# Designing a minibinder against a TUDOR domain-containing protein

The target is the hypervirulence associated protein TUDOR domain-containing protein from Bdellovibrionales.

Target sequence: MKPFKVHDKVQWQWLGRAIVGTVEEVYLESVTRIIKGKSITRHGSPEKPAYLVKSEAGNEALKLHTELQPHKKSKSPFKIFSDE

Starting binder sequence: SNEVEKEIAEMRKYLEKVLKKYKSKKTIVKHMLDYMPNQFSSLMSDEDDEESKRNKRRVYYLRSQLKKMAKNHPLFKNLSDEELDALFNEVLKQ

In silico complex, binder last:
Amino acid sequence: MKPFKVHDKVQWQWLGRAIVGTVEEVYLESVTRIIKGKSITRHGSPEKPAYLVKSEAGNEALKLHTELQPHKKSKSPFKIFSDE
Amino acid sequence: SNEVEKEIAEMRKYLEKVLKKYKSKKTIVKHMLDYMPNQFSSLMSDEDDEESKRNKRRVYYLRSQLKKMAKNHPLFKNLSDEELDALFNEVLKQ
Repeated sequence: MKPFKVHDKVQWQWLGRAIVGTVEEVYLESVTRIIKGKSITRHGSPEKPAYLVKSEAGNEALKLHTELQPHKKSKSPFKIFSDE
Repeated sequence: SNEVEKEIAEMRKYLEKVLKKYKSKKTIVKHMLDYMPNQFSSLMSDEDDEESKRNKRRVYYLRSQLKKMAKNHPLFKNLSDEELDALFNEVLKQ
């Protein structure tokens, strides 16, 4: 399992709609945050981290690793010129 | 009053703001559909406990209420149910 890092661009599904955002924090243990006036808990672990993510619209959510996908990978200049 | 009734009232208030601010039906529908994940994103969870299941059903109910509010509004009342559904589906595919 490769955990996401702070600043990684990610996406998640919300009722079949892809929401794009960025990882703000990584939790290797259970975490509780107040989001939109509600206490939200996610049970993170080293095997299945929890993440605070922020959508492009600026809304926060707590998500487990299994609920996230990478959205885009940055192209480095070296990858562009790679012969491999 | 229960929390779902308060959430419905907030959705109606939001819809009124969007209808005053925008003139395009597609733009209004986009803001309505965005409202759901913007306000309730954390209520949807892959965890399988009873609270997560209850929150998921609540989100589905609230989405149905938002669509009903749109169908009843004068801006959309001259569309058939099929035309309104097609507009919602078109925006969802974007």

All structures and effects on binding described here come from a prediction model, not from laboratory measurement.

## The binder's second helix and adjoining loop

Each variant is compared with the reference, the best design so far, which is initially the starting binder. The first change is Ser41→Met, in helix 2, where the serine only grazes target Trp14, Ala61 and Lys63. The result is a large predicted gain, and this variant becomes the reference. Methionine lies against target Trp12, Trp14, Ile19, Asn59 and Ala61 and forms a backbone hydrogen bond with Trp14. Its long, flexible, nonpolar side chain probably covers a hydrophobic patch that serine leaves open.

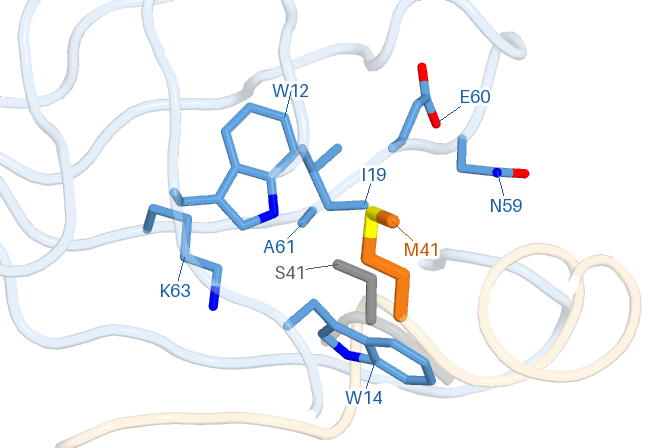
Ser41→Met, with the old side chain in gray, the new one in orange, and target residues including Trp12, Trp14 and Ile19 in blue. In every panel, a dashed line is a polar contact in that particular model; the text follows the consensus of the predictions, so the two can differ.

Glu47→Asp shortens a loop residue that rests against target Leu64. Predicted affinity decreases sharply. The aspartate loses that contact and only brushes target Lys48, which suggests that, in this setting, it is too short to hold the loop in place.

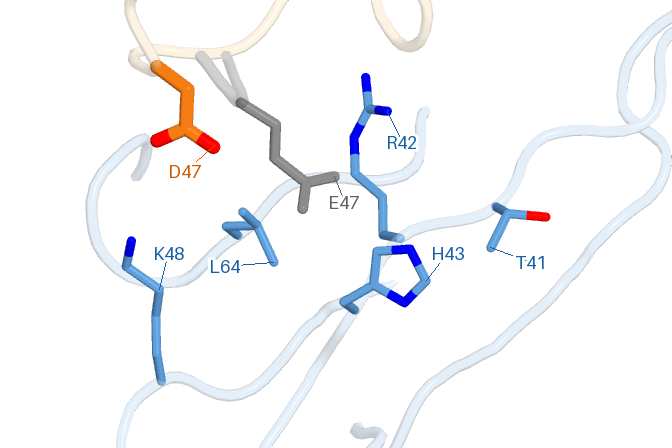
Glu47→Asp, with target Arg42, His43, Lys48 and Leu64.

In the same loop, Ser45→Tyr replaces a small residue touching target Arg42. The calculation strongly disfavors it. No reliable binding arrangement emerges, so crowding by the ring is only a possible explanation.

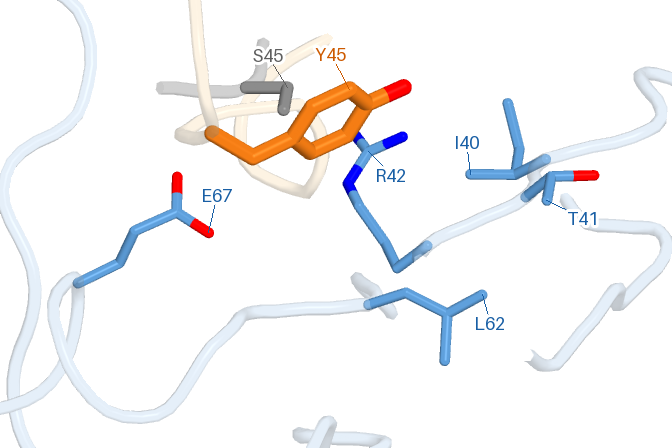
Ser45→Tyr laid onto the reference pose, with target Arg42 and Glu67.

Ser42→Asp alters a helix 2 residue that touches target Ile35 and Ile40 and has a backbone hydrogen bond with target Arg42. A large predicted loss follows. Aspartate keeps these contacts and forms a salt bridge with target Lys38, while binder Glu7 loses its own bridge to that lysine. The new ion pair may not repay the cost of stripping water from a charge beside isoleucines.

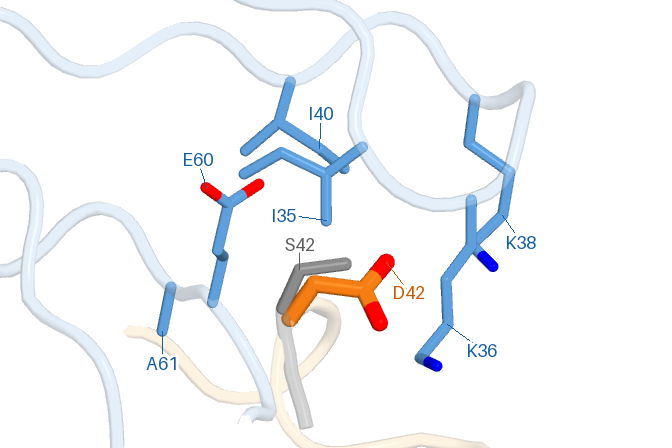
Ser42→Asp, with target Ile35, Lys38 and Ile40.

Next comes Glu7→Lys/Met36→Gln/Met41→Asp/Ser42→Lys. In the reference, Glu7 pairs with target Lys38, both methionines touch target Trp14, and Ser42 meets target Ile35 and Ile40. This variant ranks far worse and cannot be placed with confidence. Putting a charge on the tryptophan patch is a plausible cause, but no change is isolated.

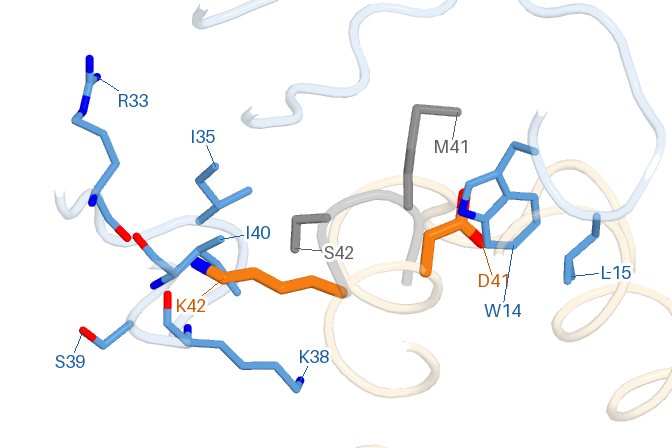
Met41→Asp and Ser42→Lys laid onto the reference pose, with target Trp14, Ile35, Lys38 and Ile40.

Pro37→Gln replaces a helix 2 proline lying against target Trp14. Predicted binding is improved, and the change is carried forward. Glutamine keeps that contact and hydrogen-bonds to target Arg17, which also gains a backbone hydrogen bond with binder Val91. Although binder Met36 leaves Trp14 and Met41 loses its hydrogen bond there, an amide seems to suit this border between aromatic and charged groups.

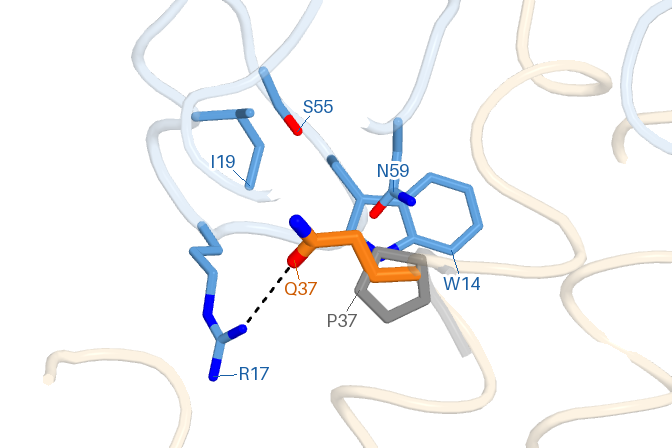
Pro37→Gln, with target Trp14, Arg17 and Ile19.

Ser42→Tyr returns to the serine beside target Ile35 and Ile40. Predicted binding is essentially unchanged, so serine stays. The ring extends to target Lys36 and Lys38, but binder Leu43 loses touch with Lys38 and Val59 with target Trp14. The gains and losses may cancel.

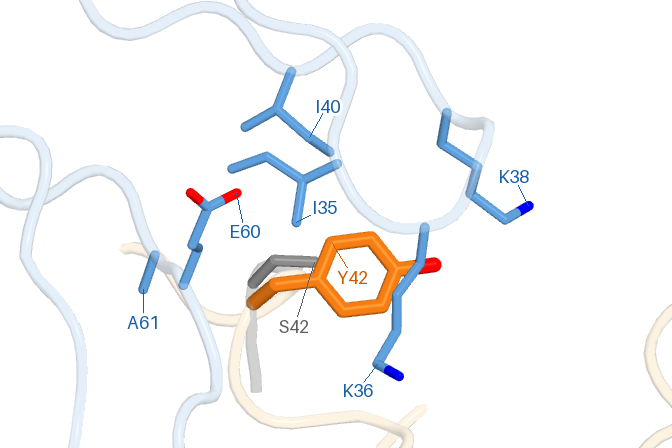
Ser42→Tyr, with target Ile35, Lys36, Lys38 and Ile40.

## The loop and its flanking helices

Glu3→Arg/Glu7→Val/Asp46→Glu/Leu92→Phe spans the binder. Glu3 lies near target Lys38 and Glu7 pairs with it, Asp46 has a backbone hydrogen bond with target Glu67, and Leu92 contacts target Arg17. The predicted loss is large. With no dependable model of the complex, it cannot be traced to any one change.

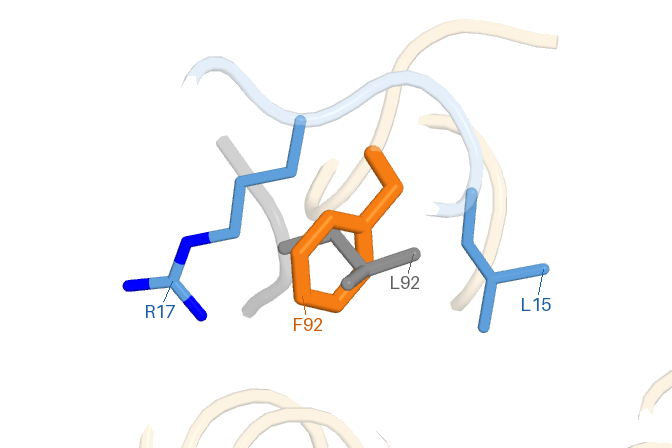
Leu92→Phe, with target Leu15 and Arg17.

Met41→Val/Ser45→Asp/Asp46→His/Glu47→Ile alters the methionine on the tryptophan patch and loop residues that meet target Arg42, His43, Leu64 and Glu67. Predicted affinity decreases steeply, and the binder's placement becomes uncertain. Valine has less reach than methionine, and isoleucine cannot make glutamate's side-chain hydrogen bonds, so either could contribute.

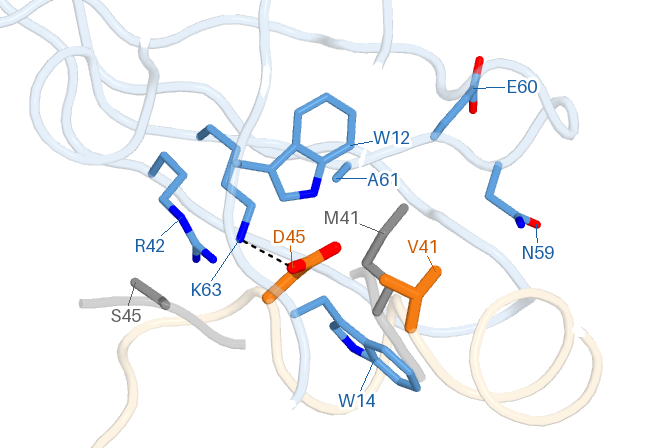
Met41→Val and Ser45→Asp, with target Trp12, Trp14 and Arg42.

Ser42→Tyr/Glu47→Asp/Glu51→Gln/Arg63→Tyr joins two earlier changes with two in helix 3. Ser42 touches target Ile35 and Ile40, and Glu47 now meets target Arg42, His43 and Leu64. Glu51 skims target Ser39, while Arg63 rests against target Leu15. The calculation favors this combination, which becomes the reference.

Tyr42 again reaches target Lys36 and Lys38, and Tyr63 keeps the Leu15 contact. Asp47 retains the glutamate's contacts and adds a salt bridge with target Arg42, while Gln51 hydrogen-bonds to the target backbone at Ser39 and Thr41. Binder Ser45 also gains a hydrogen bond to target Glu67. No single change can take the credit, but the contrast with Glu47→Asp alone suggests that aspartate depends on its surroundings.

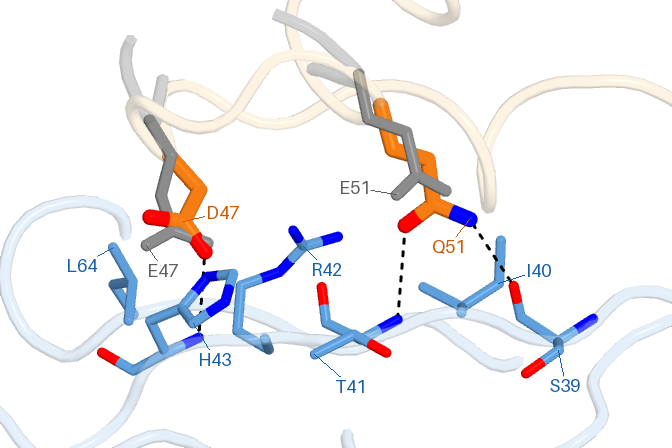
Glu47→Asp and Glu51→Gln, with target Ser39, Thr41, Arg42 and His43.

Tyr42→Ser removes the ring spanning target Ile35, Lys36, Lys38 and Ile40. This variant ranks worse. Serine touches only Ile35, and the salt bridges from binder Asp47 to target Arg42 and from Glu3 to Lys38 disappear. Tyrosine, neutral earlier, thus appears useful in this background, perhaps by steadying the neighboring loop.

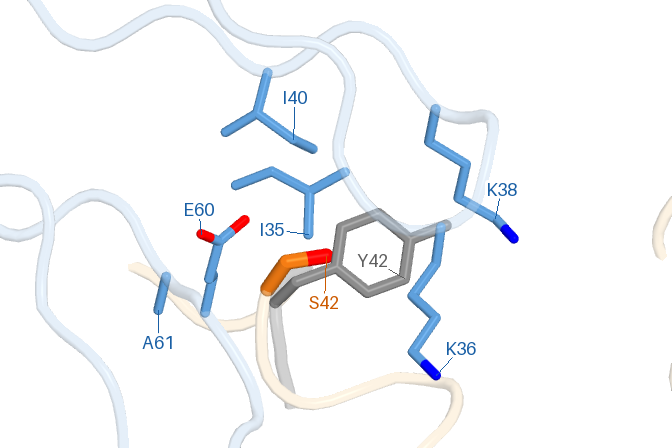
Tyr42→Ser, with target Ile35, Lys36, Lys38 and Ile40.

Asp46→Tyr replaces a loop residue that touches target Glu67 and makes a backbone hydrogen bond with it, despite their like charges. Predicted binding is reduced. The backbone bond survives, but binder Asp47 loses its hold on target Arg42 and the His43 backbone. Disturbing the loop apparently costs more than relieving the repulsion gains.

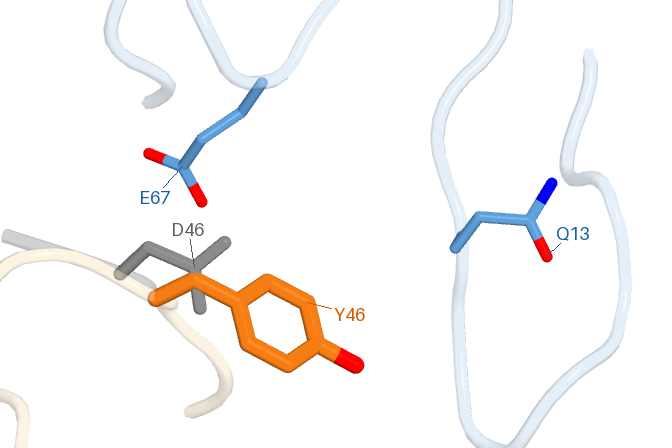
Asp46→Tyr, with target Gln13 and Glu67.

## Around target Trp14 and Leu15

In helix 4, Leu92→Phe enlarges a residue that touches target Leu15 and Arg17. The outcome is a predicted loss. Phenylalanine keeps Arg17 but trades Leu15 for target Trp14, while binder Gln37 leaves Trp14 and Arg17 for target Ser55 and Asn59. The ring probably displaces the glutamine from a better position.

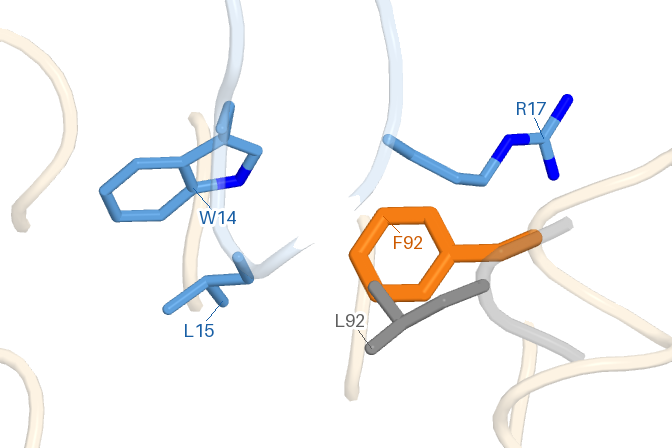
Leu92→Phe, with target Trp14, Leu15 and Arg17.

Val59→Tyr changes a helix 3 residue in contact with target Trp14. It ranks far worse. Tyrosine hydrogen-bonds to Trp14 and also reaches Leu15, but binder Met44 loses Trp14, Met41 loses target Asn59, and Ser45 loses its bond to target Glu67. The added bulk likely pushes its neighbors out of place, outweighing its own new contacts.

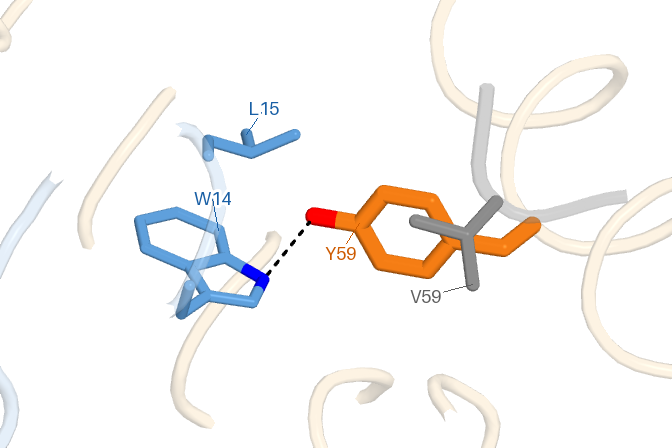
Val59→Tyr, with target Trp14 and Leu15.

Next door, Tyr60→Leu replaces a ring lying against target Leu15. Predicted affinity holds about level, and the reference is retained. Leucine makes only glancing contact, which suggests that the ring contributes little.

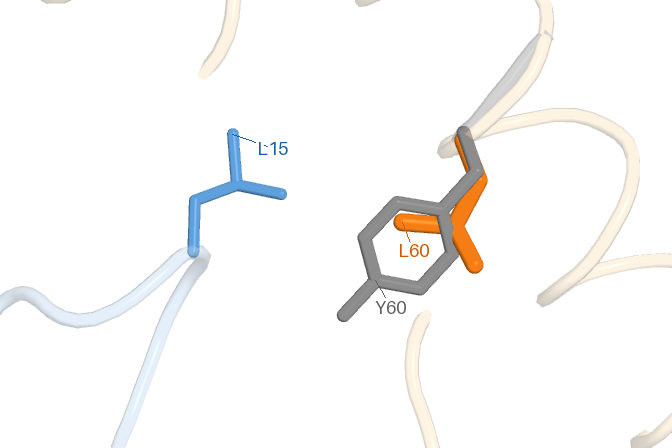
Tyr60→Leu, with target Leu15.

## The rim of the interface

Glu7→Tyr removes a helix 1 carboxylate paired with target Lys38. The calculation shows no clear preference, so glutamate stays. Tyrosine hydrogen-bonds to the same lysine, apparently an adequate substitute for the salt bridge.

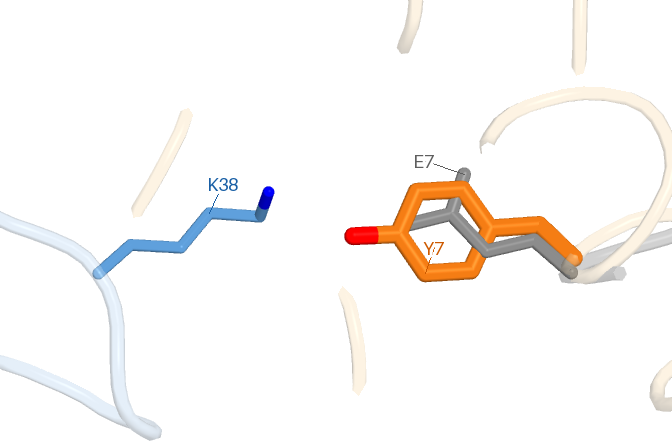
Glu7→Tyr, with target Lys38.

In Phe40→Leu/Asp46→Lys/Tyr60→Met/Val91→Ile, the original residues respectively graze target Trp14, meet Glu67, touch Leu15 and form a backbone hydrogen bond with Arg17. Predicted binding is greatly reduced. The model finds no trustworthy complex, leaving the cause unresolved, even though lysine opposite Glu67 looks complementary on paper.

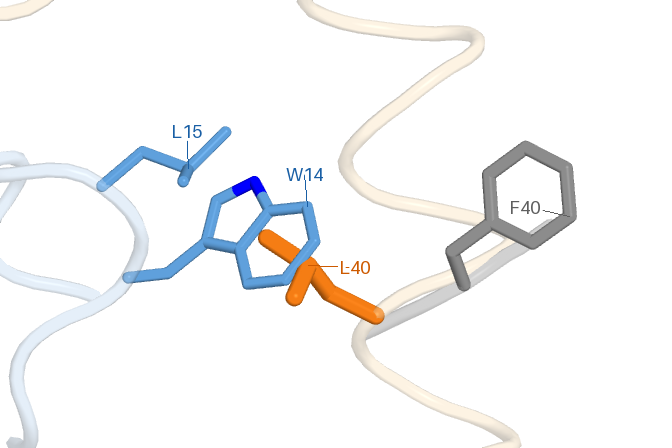
Phe40→Leu laid onto the reference pose, with target Trp14 and Leu15.

Glu3→Val removes the other helix 1 glutamate paired with target Lys38. Predicted binding is about the same, and the change is not kept. Valine hardly reaches the lysine, so this salt bridge seems dispensable, at least while Glu7 remains.

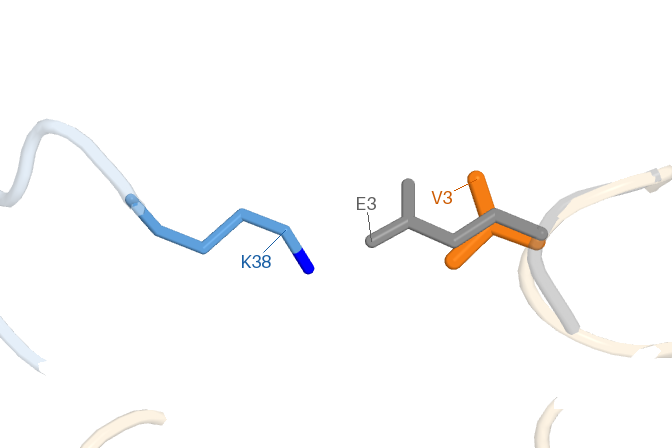
Glu3→Val, with target Lys38.

Asp49→Ile replaces a loop residue that touches and hydrogen-bonds to target His43. Predicted affinity decreases markedly. Isoleucine makes no stable contact with the target. Binder Asp47 also loses its Leu64 contact and a bond to His43, and Gln51 its bond to the target Ser39 backbone. Asp49 probably supports this whole polar network.

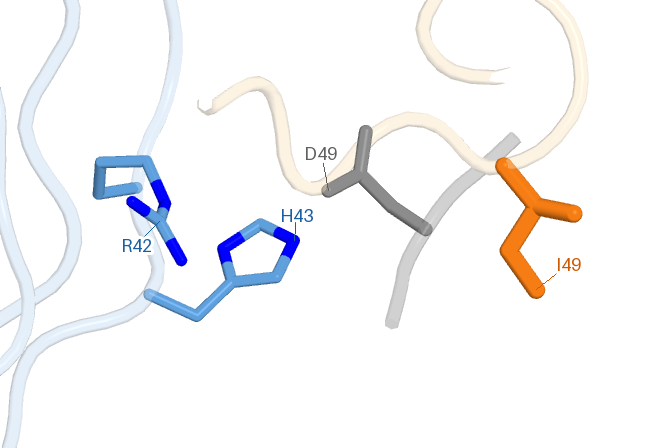
Asp49→Ile, with target Arg42 and His43.

## What this target wants from a binder

The best design carries Pro37→Gln/Ser41→Met/Ser42→Tyr/Glu47→Asp/Glu51→Gln/Arg63→Tyr. It has a confidently modelled interface and a large predicted gain over the starting binder.

Final binder sequence: SNEVEKEIAEMRKYLEKVLKKYKSKKTIVKHMLDYMQNQFMYLMSDDDDEQSKRNKRRVYYLYSQLKKMAKNHPLFKNLSDEELDALFNEVLKQ

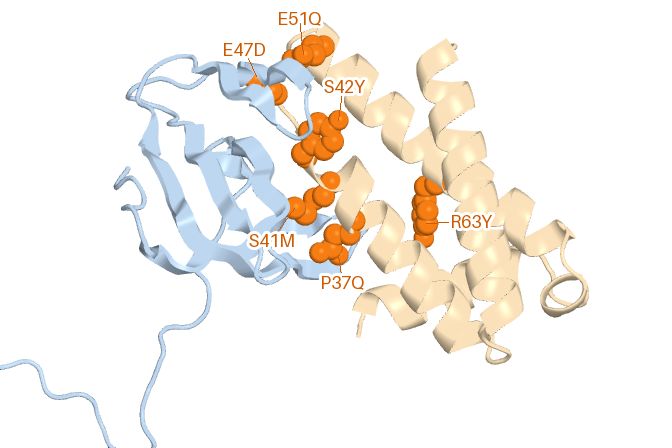
The final complex, with the target in pale blue, the binder in pale orange, and side chains that differ from the start as orange spheres.

The predictions favor a long nonpolar side chain at binder position 41, where methionine covers target Trp12, Trp14 and Ile19. Beside it, they favor glutamine at 37, reaching target Arg17. Valine at 59 and leucine at 92 both fare better than the aromatic replacements tried, which seem to crowd this patch.

Along the target strand bearing Arg42 and the adjacent His43, the predictions favor a polar network, with serine at binder position 45 and aspartates at 46 and 49. Asp47 is favored only as part of the combination with Tyr42, Gln51 and Tyr63, and within that set tyrosine at 42 outranks serine. Positions 3, 7 and 60 each tolerate the single change tried.

The calculations argue against aspartate at 42, tyrosine at 45 or 46, and isoleucine at 49. More generally, a new contact at this interface is worth having only when its predicted benefit exceeds that of the neighboring contacts it disrupts.